Side-chain replacements in an antibody Fv modeled against a single-stranded DNA binding protein

The target is the single-stranded DNA binding protein from Acrochaetiaceae.

Target sequence: MNFCFLTAQIATWPEKYISKKGKLFTHFFIRVPNPKKGNPFFYIHASARQETALQLINWYARGDYILLEGHLRLNMSANRNYHLELNILRESPLVLEL

Starting Fv: VH: QVQLQESGPGLVKPSETLSLTCAVSGYALSVATRWGWIRQPPGKGLEWIGSISHFGSAKYNPSLKSRVTISVDTSKNQFSLKLSSVTAADTAVYYCAGLHVIYAAIDNWGQGTLVTVSS VL: QSVLTQPPSVSAAPGQKVTISCSGSSSNFEDLPVSWYQQLPGTAPKLLIYDNNKRASGIPDRFSGSKSGTSATLGITGLQTGDEADYYCGTEDDSHRYVFGGGTKLEIK

Here is the predicted structure of the unmutated complex.
Amino acid sequence: MNFCFLTAQIATWPEKYISKKGKLFTHFFIRVPNPKKGNPFFYIHASARQETALQLINWYARGDYILLEGHLRLNMSANRNYHLELNILRESPLVLEL
Amino acid sequence: QVQLQESGPGLVKPSETLSLTCAVSGYALSVATRWGWIRQPPGKGLEWIGSISHFGSAKYNPSLKSRVTISVDTSKNQFSLKLSSVTAADTAVYYCAGLHVIYAAIDNWGQGTLVTVSS
Amino acid sequence: QSVLTQPPSVSAAPGQKVTISCSGSSSNFEDLPVSWYQQLPGTAPKLLIYDNNKRASGIPDRFSGSKSGTSATLGITGLQTGDEADYYCGTEDDSHRYVFGGGTKLEIK
């Protein structure tokens, strides 16, 4: 079963899309700490559909911390480049205490 | 390595539609890029016209939104601008551009093409 | 509805340093990343600085960026005659709309 839990920071504003069939999605980038490397972050493309997309678009912003549940996929672009995508099934806010 | 090249007519009559195409080469298609258009009237500053995501979501400058359409053809690695009902005020150098979504910055610029609106 | 304000011109002698300011009008400008572009005479703009303070590839470290509150700043040290150009700040808002400042002409005496 391809299922993962990931804590991340939202790196770009979730953007609304409507498919040709009228279905709602969102696409954006998340970032995670990249420990023991000179680069502080590792970026992942994230997507969601329908109700989960609506929640992400309406309630979350760039810079927010978030818990994500979903599937990891390796997608190929038209030019045969691969990128990692997290298909989000459920989101939860990750609120840091003061 | 990424190259952007504008093409289209250099002269457009008033009230007609300005139509430009941008060809992208040396770049693999990426979800991390928005494709866009910027113009610069002679002797004036830069004006963002609009951009389109890899997934077809377009955003436009509010001052132009009623007259502008940007589209993308991912199979040809091309995107386009249509600006309707042009006037002399639309005379400018037009640049196509790539905006990196993560950096929120325009990291690739075409060479620009002058479009003159004149009778 | 962001407006980015830059001084229309700045001038300095070769070897000196200069700063160019960029002020944002929107309430969320402090949270938005600022980029800087150089446009040499007769050429397309090129990216100098992104994400407030990161240099683009191939840009020498005498170019620097900073941001504090409602103001962003481009700094250029060791000025050369080839730095005479127009400089623009820019930002993308939370609706994926881009805006440029009015531009600053750098004159080298």

Every structure and binding outcome here is a prediction from a modeled interface, not a measurement.

The first mutant is H:A28N + H:R34N (H: and L: mark the binder's heavy and light chains, target residues have no prefix, and each chain is numbered sequentially). In the starting design, which serves as the template, H:Ala28 grazes Asn79 and Asn81, and H:Arg34 forms a salt bridge with Glu15. The mutant ranks worse. H:Asn28 gains a hydrogen bond to Asn81, but H:Asn34 makes no lasting contact, and hydrogen bonds from H:Ser57 to Glu15 and from L:His96 to the Trp13 backbone disappear. Losing the salt bridge and these bonds probably outweighs the gain.

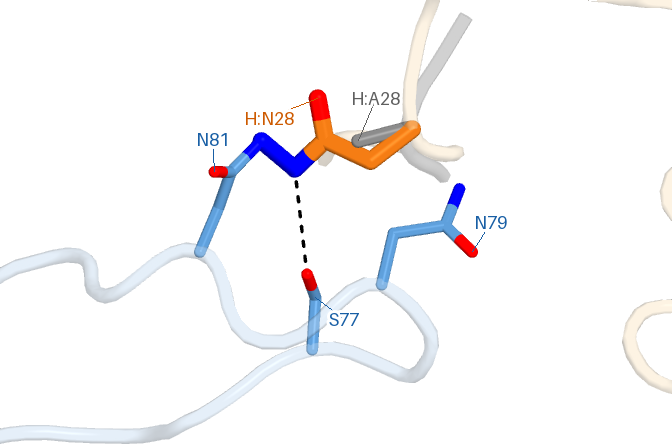
H:A28N beside Ser77, Asn79 and Asn81, with the old side chain gray, the new one orange and target residues blue. Dashes in these pictures mark polar contacts in a single prediction; the discussion ignores those that don't recur across predictions.

In H:A32E + L:D94S, the outgoing alanine rests on Phe29 and the aspartate on Trp13. The predicted effect is positive, and this mutant becomes the template. Both new residues keep the same partners, so the contacts do not explain the gain. Removing a charge beside Trp13 may help, but neither replacement is tested alone.

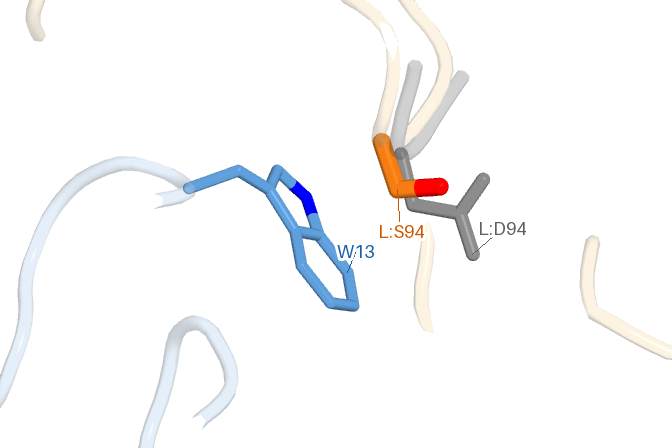
L:D94S next to target Trp13.

H:Y27F + H:E32T + H:F55G alters residues that lie, respectively, against Asn79, against Phe29, and among Tyr17, His27 and His45. The combination is computed to be unfavorable. H:Thr32 still meets Phe29, but H:Phe27 only brushes Asn79 and H:Gly55 has no stable partner. Removing a ring from a cluster of aromatic side chains is a likely cost.

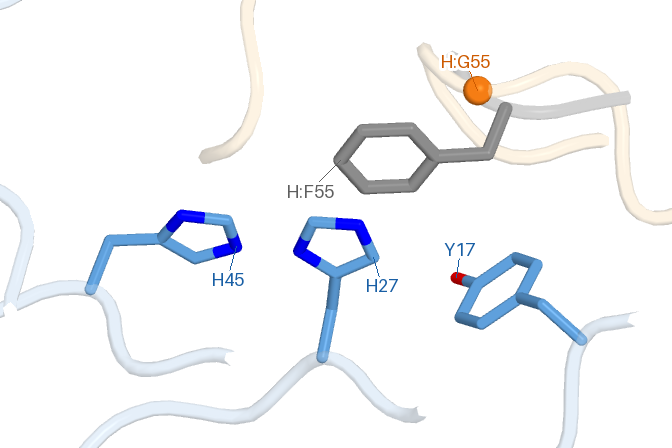
H:F55G with target Tyr17, His27 and His45.

L:E92Y replaces a CDR-L3 glutamate that has no consistent contact with the target. It is expected to enhance affinity and is carried into the template. The tyrosine stands against Trp13, while L:His96 adds packing with Trp13 and H:Val101 regains contact with Thr12. An aromatic ring probably covers the broad tryptophan surface better than a carboxylate, which prefers water.

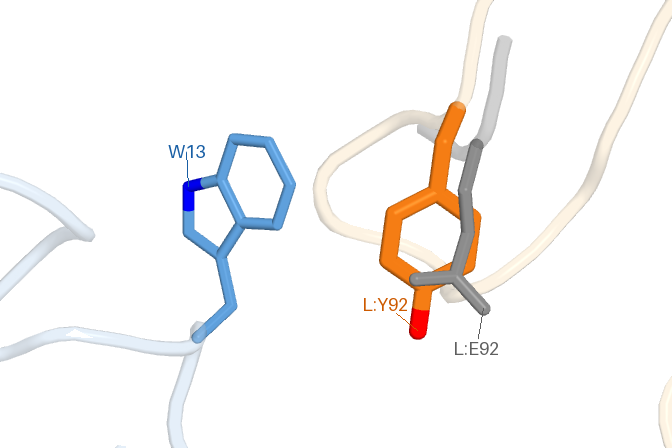
L:E92Y beside target Trp13.

Next comes H:S53Q + H:F55R + L:S94V. In the template, H:Ser53 hydrogen-bonds to Tyr17, H:Phe55 sits among Tyr17, His27 and His45, and L:Ser94 touches Trp13. This mutant ranks worse. L:Val94 stays on Trp13, but H:Gln53 and H:Arg55 make only glancing contacts, and H:Ser57 no longer packs with Tyr17. The loosened fit of CDR-H2 around Tyr17 is the probable cause.

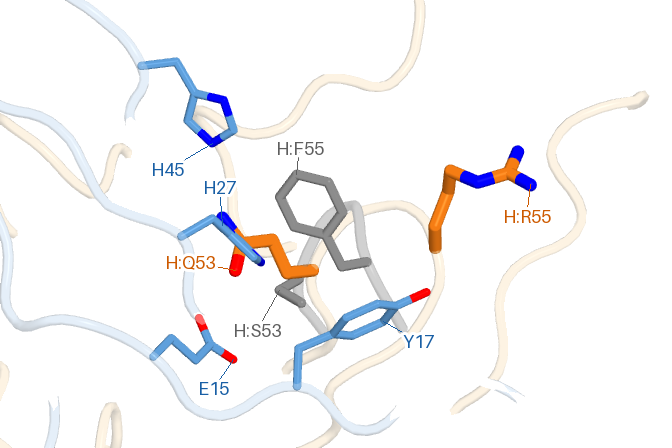
H:F55R and H:S53Q with target Glu15, Tyr17, His27 and His45.

H:S57A removes the hydroxyl from a serine that hydrogen-bonds to Glu15 and leans on Tyr17. The predicted effect is neutral, and the template keeps its serine. Alanine preserves the Tyr17 contact without the hydrogen bond, which suggests that this bond adds little on its own.

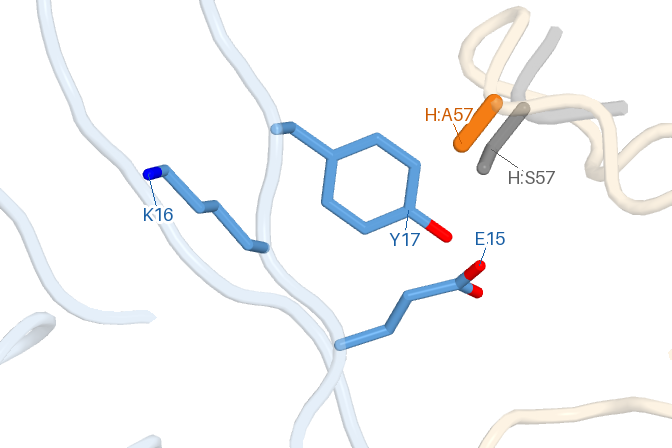
H:S57A near target Glu15, Lys16 and Tyr17.

H:F55Y adds a hydroxyl to the ring lying against Tyr17, His27 and His45. The mutant ranks about level with the template and is not adopted. Tyrosine retains those partners and adds a hydrogen bond to His27. The ring appears to be what matters, with the new bond perhaps only repaying the cost of taking the hydroxyl out of water.

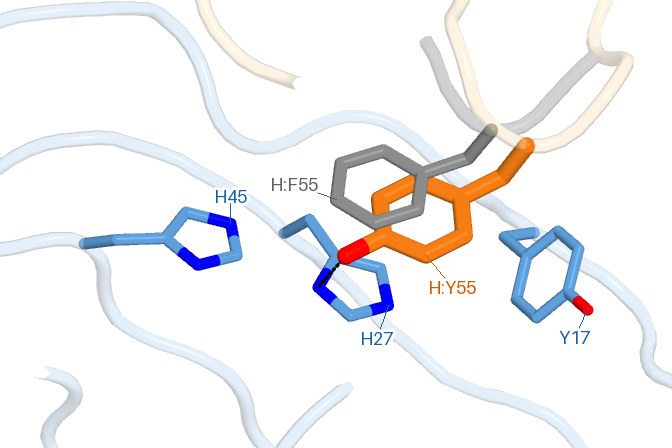
H:F55Y among target Tyr17, His27 and His45.

H:F55V + L:H96F changes the same phenylalanine along with a histidine that hydrogen-bonds to the Trp13 backbone and contacts Trp13 and Glu15. The pair is computed to be strongly unfavorable. No reliable bound arrangement emerges, so new contacts cannot be assigned. Valine lacks the ring and phenylalanine lacks the histidine's hydrogen-bonding nitrogens, and either loss could contribute.

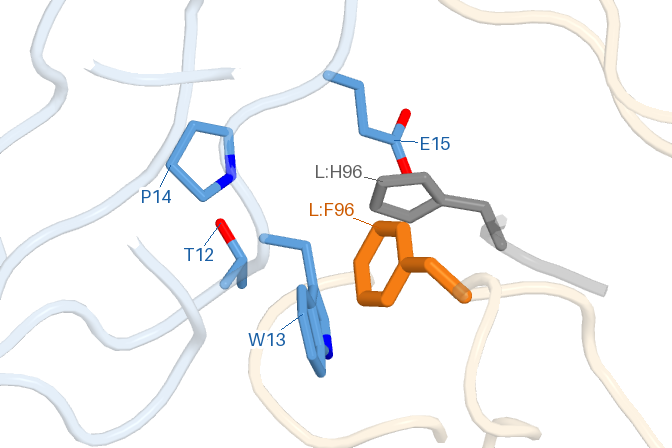
L:H96F with target Thr12, Trp13, Pro14 and Glu15.

H:S53N + H:F55Q replaces the serine bonded to Tyr17 and, again, the ring among Tyr17, His27 and His45. This mutant is expected to reduce affinity greatly. H:Asn53 maintains a hydrogen bond to Tyr17, whereas H:Gln55 leaves the ring's partners for Phe25. That pattern points to position 55, although the two replacements are not separated.

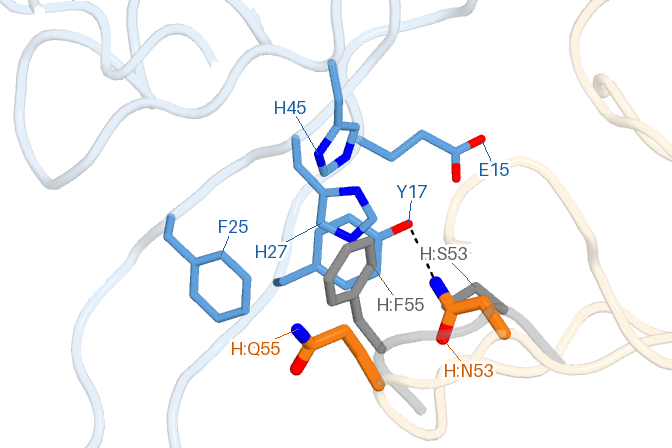
H:F55Q and H:S53N with target Glu15, Tyr17, Phe25, His27 and His45.

L:Y92K exchanges the tyrosine on Trp13 for lysine. The predicted effect is negative. Lysine scarcely reaches Trp13, and H:Val31 loses its contact with Phe29. A flexible, charged chain seems a poor substitute for a flat ring here.

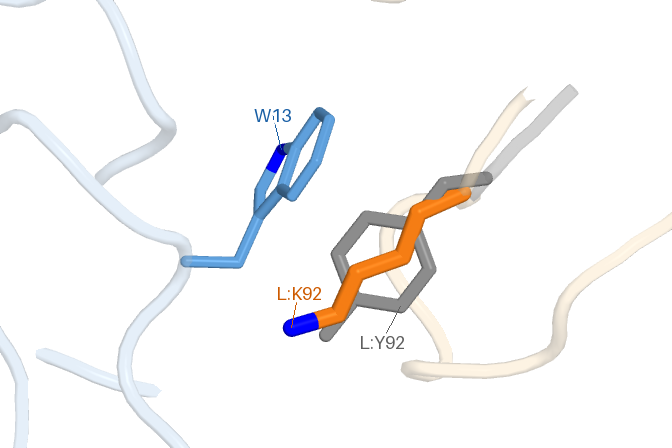
L:Y92K next to target Trp13.

H:S57N + L:Y92D + L:H96F involves the serine at Glu15 and Tyr17, the tyrosine on Trp13, and the histidine spanning Trp13 and Glu15. It ranks far worse than the template. H:Asn57 touches Glu15 and bonds to the Lys16 backbone, but L:Asp92 hardly meets Trp13 and L:Phe96 retains only Glu15. The loss of both packing and a backbone hydrogen bond at Trp13 plausibly explains the large drop.

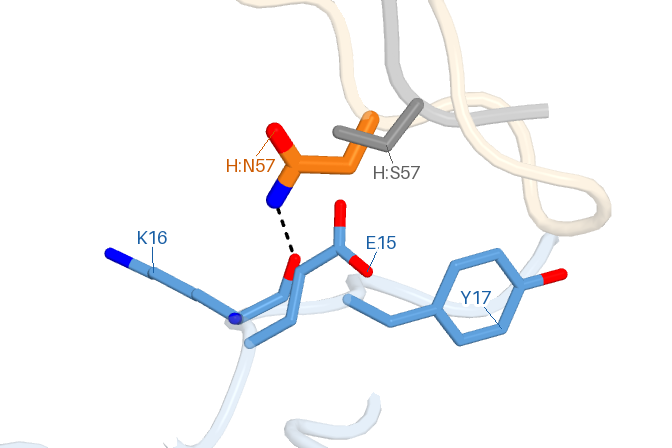
H:S57N near target Glu15, Lys16 and Tyr17.

In L:P33A + L:D93A, the original proline lies against Trp13 and Arg62, while the aspartate just skims Trp13. The mutant is computed to be unfavorable. L:Ala33 keeps only a faint contact with Arg62, and L:Ala93 has no steady partner. Because the proline provided more of the packing, its removal is the likelier cause.

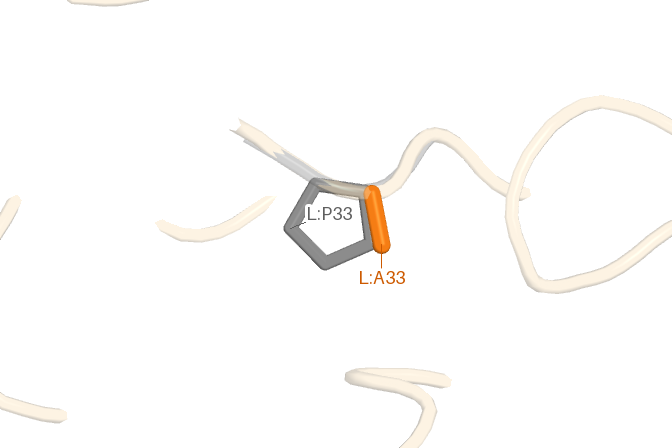
L:P33A, with the old binder laid onto the new pose and no target residue close enough to be drawn.

H:V31W + L:D31K + L:P33L alters the first CDR of each chain. H:Val31 contacts Phe29 and His45, L:Asp31 has no stable partner in this template, and L:Pro33 meets Trp13 and Arg62. The mutant ranks better and becomes the template. H:Trp31 spreads across Tyr17, His27, Phe29 and His45, while H:Phe55 gives up His27. L:Leu33 keeps the proline's partners, and L:Lys31 grazes Trp13. Wider coverage of the aromatic patch is a reasonable explanation, though the tryptophan is not tested alone.

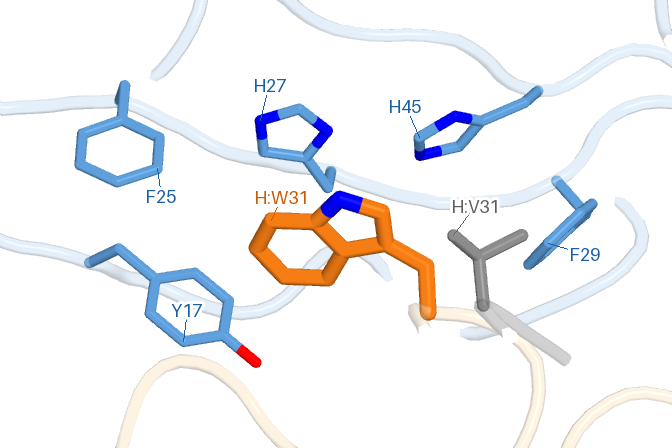
H:V31W with target Tyr17, Phe25, His27, Phe29 and His45.

H:S57K + L:D51S replaces the serine at Glu15 and Tyr17 and an aspartate that forms a salt bridge with Arg62. The pair is expected to reduce affinity. H:Lys57 lies along Glu15 and Tyr17 and bonds to the Lys16 backbone, but L:Ser51 holds no contact, and both L:Leu33 and L:Tyr92 come away from Trp13. New contacts from L:Lys31 to Arg62 and from L:Leu32 to Trp13 apparently do not make up for the lost salt bridge and packing.

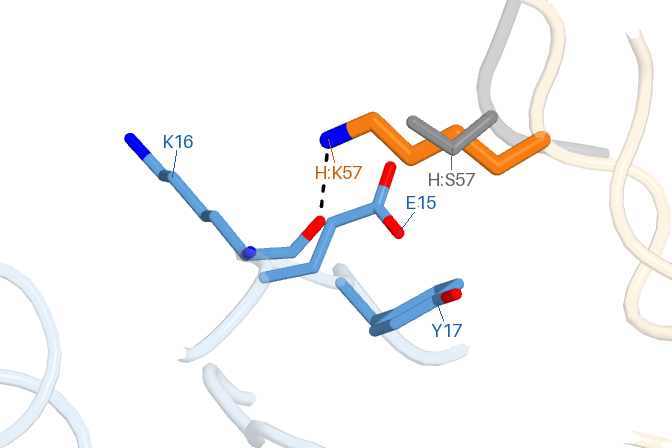
H:S57K beside target Glu15, Lys16 and Tyr17.

L:Y92R puts arginine in place of the tyrosine covering Trp13. Its predicted effect is negative. Arginine leaves Trp13 and only brushes Glu15, and heavy-chain contacts with Phe29, Tyr17 and Glu15 also thin out. Tyrosine thus outranks glutamate, lysine and arginine, suggesting that the site prefers a ring to a charge of either sign.

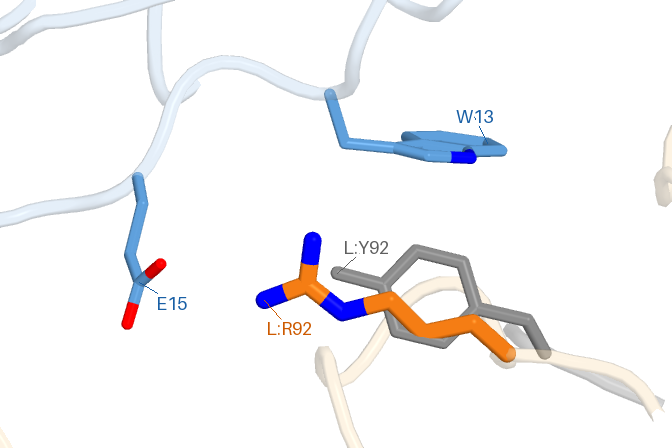
L:Y92R with target Trp13 and Glu15.

H:S30N + L:S94Y changes two serines, the first hydrogen-bonded to Asn79 and the second resting on Trp13. The mutant ranks worse. H:Asn30 loses the bond and only skims Asn79, while L:Tyr94 remains on Trp13. The missing bond may be responsible, although a cost from the bulkier tyrosine cannot be excluded.

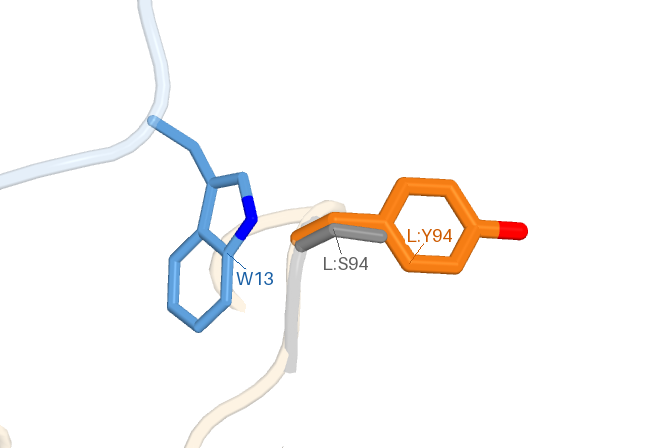
L:S94Y next to target Trp13.

The best design overall carries H:V31W + H:A32E + L:D31K + L:P33L + L:E92Y + L:D94S. It ranks far better than the starting Fv, and its interface is predicted with confidence.

Final Fv: VH: QVQLQESGPGLVKPSETLSLTCAVSGYALSWETRWGWIRQPPGKGLEWIGSISHFGSAKYNPSLKSRVTISVDTSKNQFSLKLSSVTAADTAVYYCAGLHVIYAAIDNWGQGTLVTVSS VL: QSVLTQPPSVSAAPGQKVTISCSGSSSNFEKLLVSWYQQLPGTAPKLLIYDNNKRASGIPDRFSGSKSGTSATLGITGLQTGDEADYYCGTYDSSHRYVFGGGTKLEIK

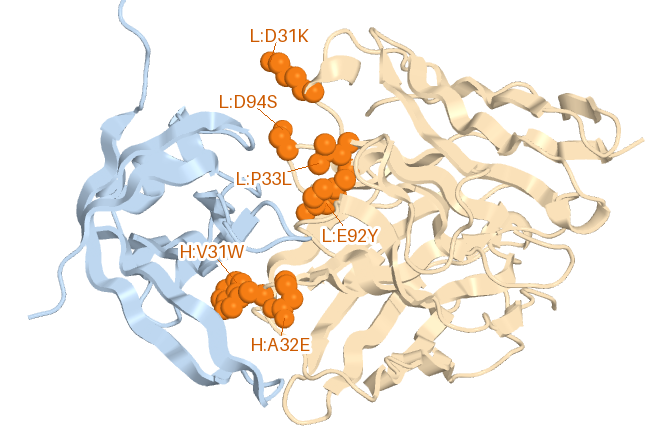
The final complex, with the target pale blue, the binder pale orange and side chains that differ from the start as orange spheres.

The predictions favor a binder that covers two aromatic regions of this target. The strand surface bearing Tyr17, Phe25, His27, Phe29, Tyr43 and His45 suits large nonpolar side chains: phenylalanine or tyrosine at H:55 and, in the best design, H:Trp31 alongside the unvaried H:Val101 and H:Ile102. The loop residue Trp13 is best served by tyrosine at L:92, supported by proline or leucine at L:33, serine at L:94 and a histidine at L:96 that bonds to the target backbone.

Around these regions, the predictions favor keeping the salt bridges from H:Arg34 to Glu15 and L:Asp51 to Arg62, and the hydrogen bonds from H:Ser53 to Tyr17 and H:Ser30 to Asn79, although that evidence comes from combined replacements. H:57 tolerates serine or alanine. The changes to avoid are charges at L:92, nonaromatic residues at H:55, and combinations that gain a hydrogen bond at the expense of ring packing or a salt bridge.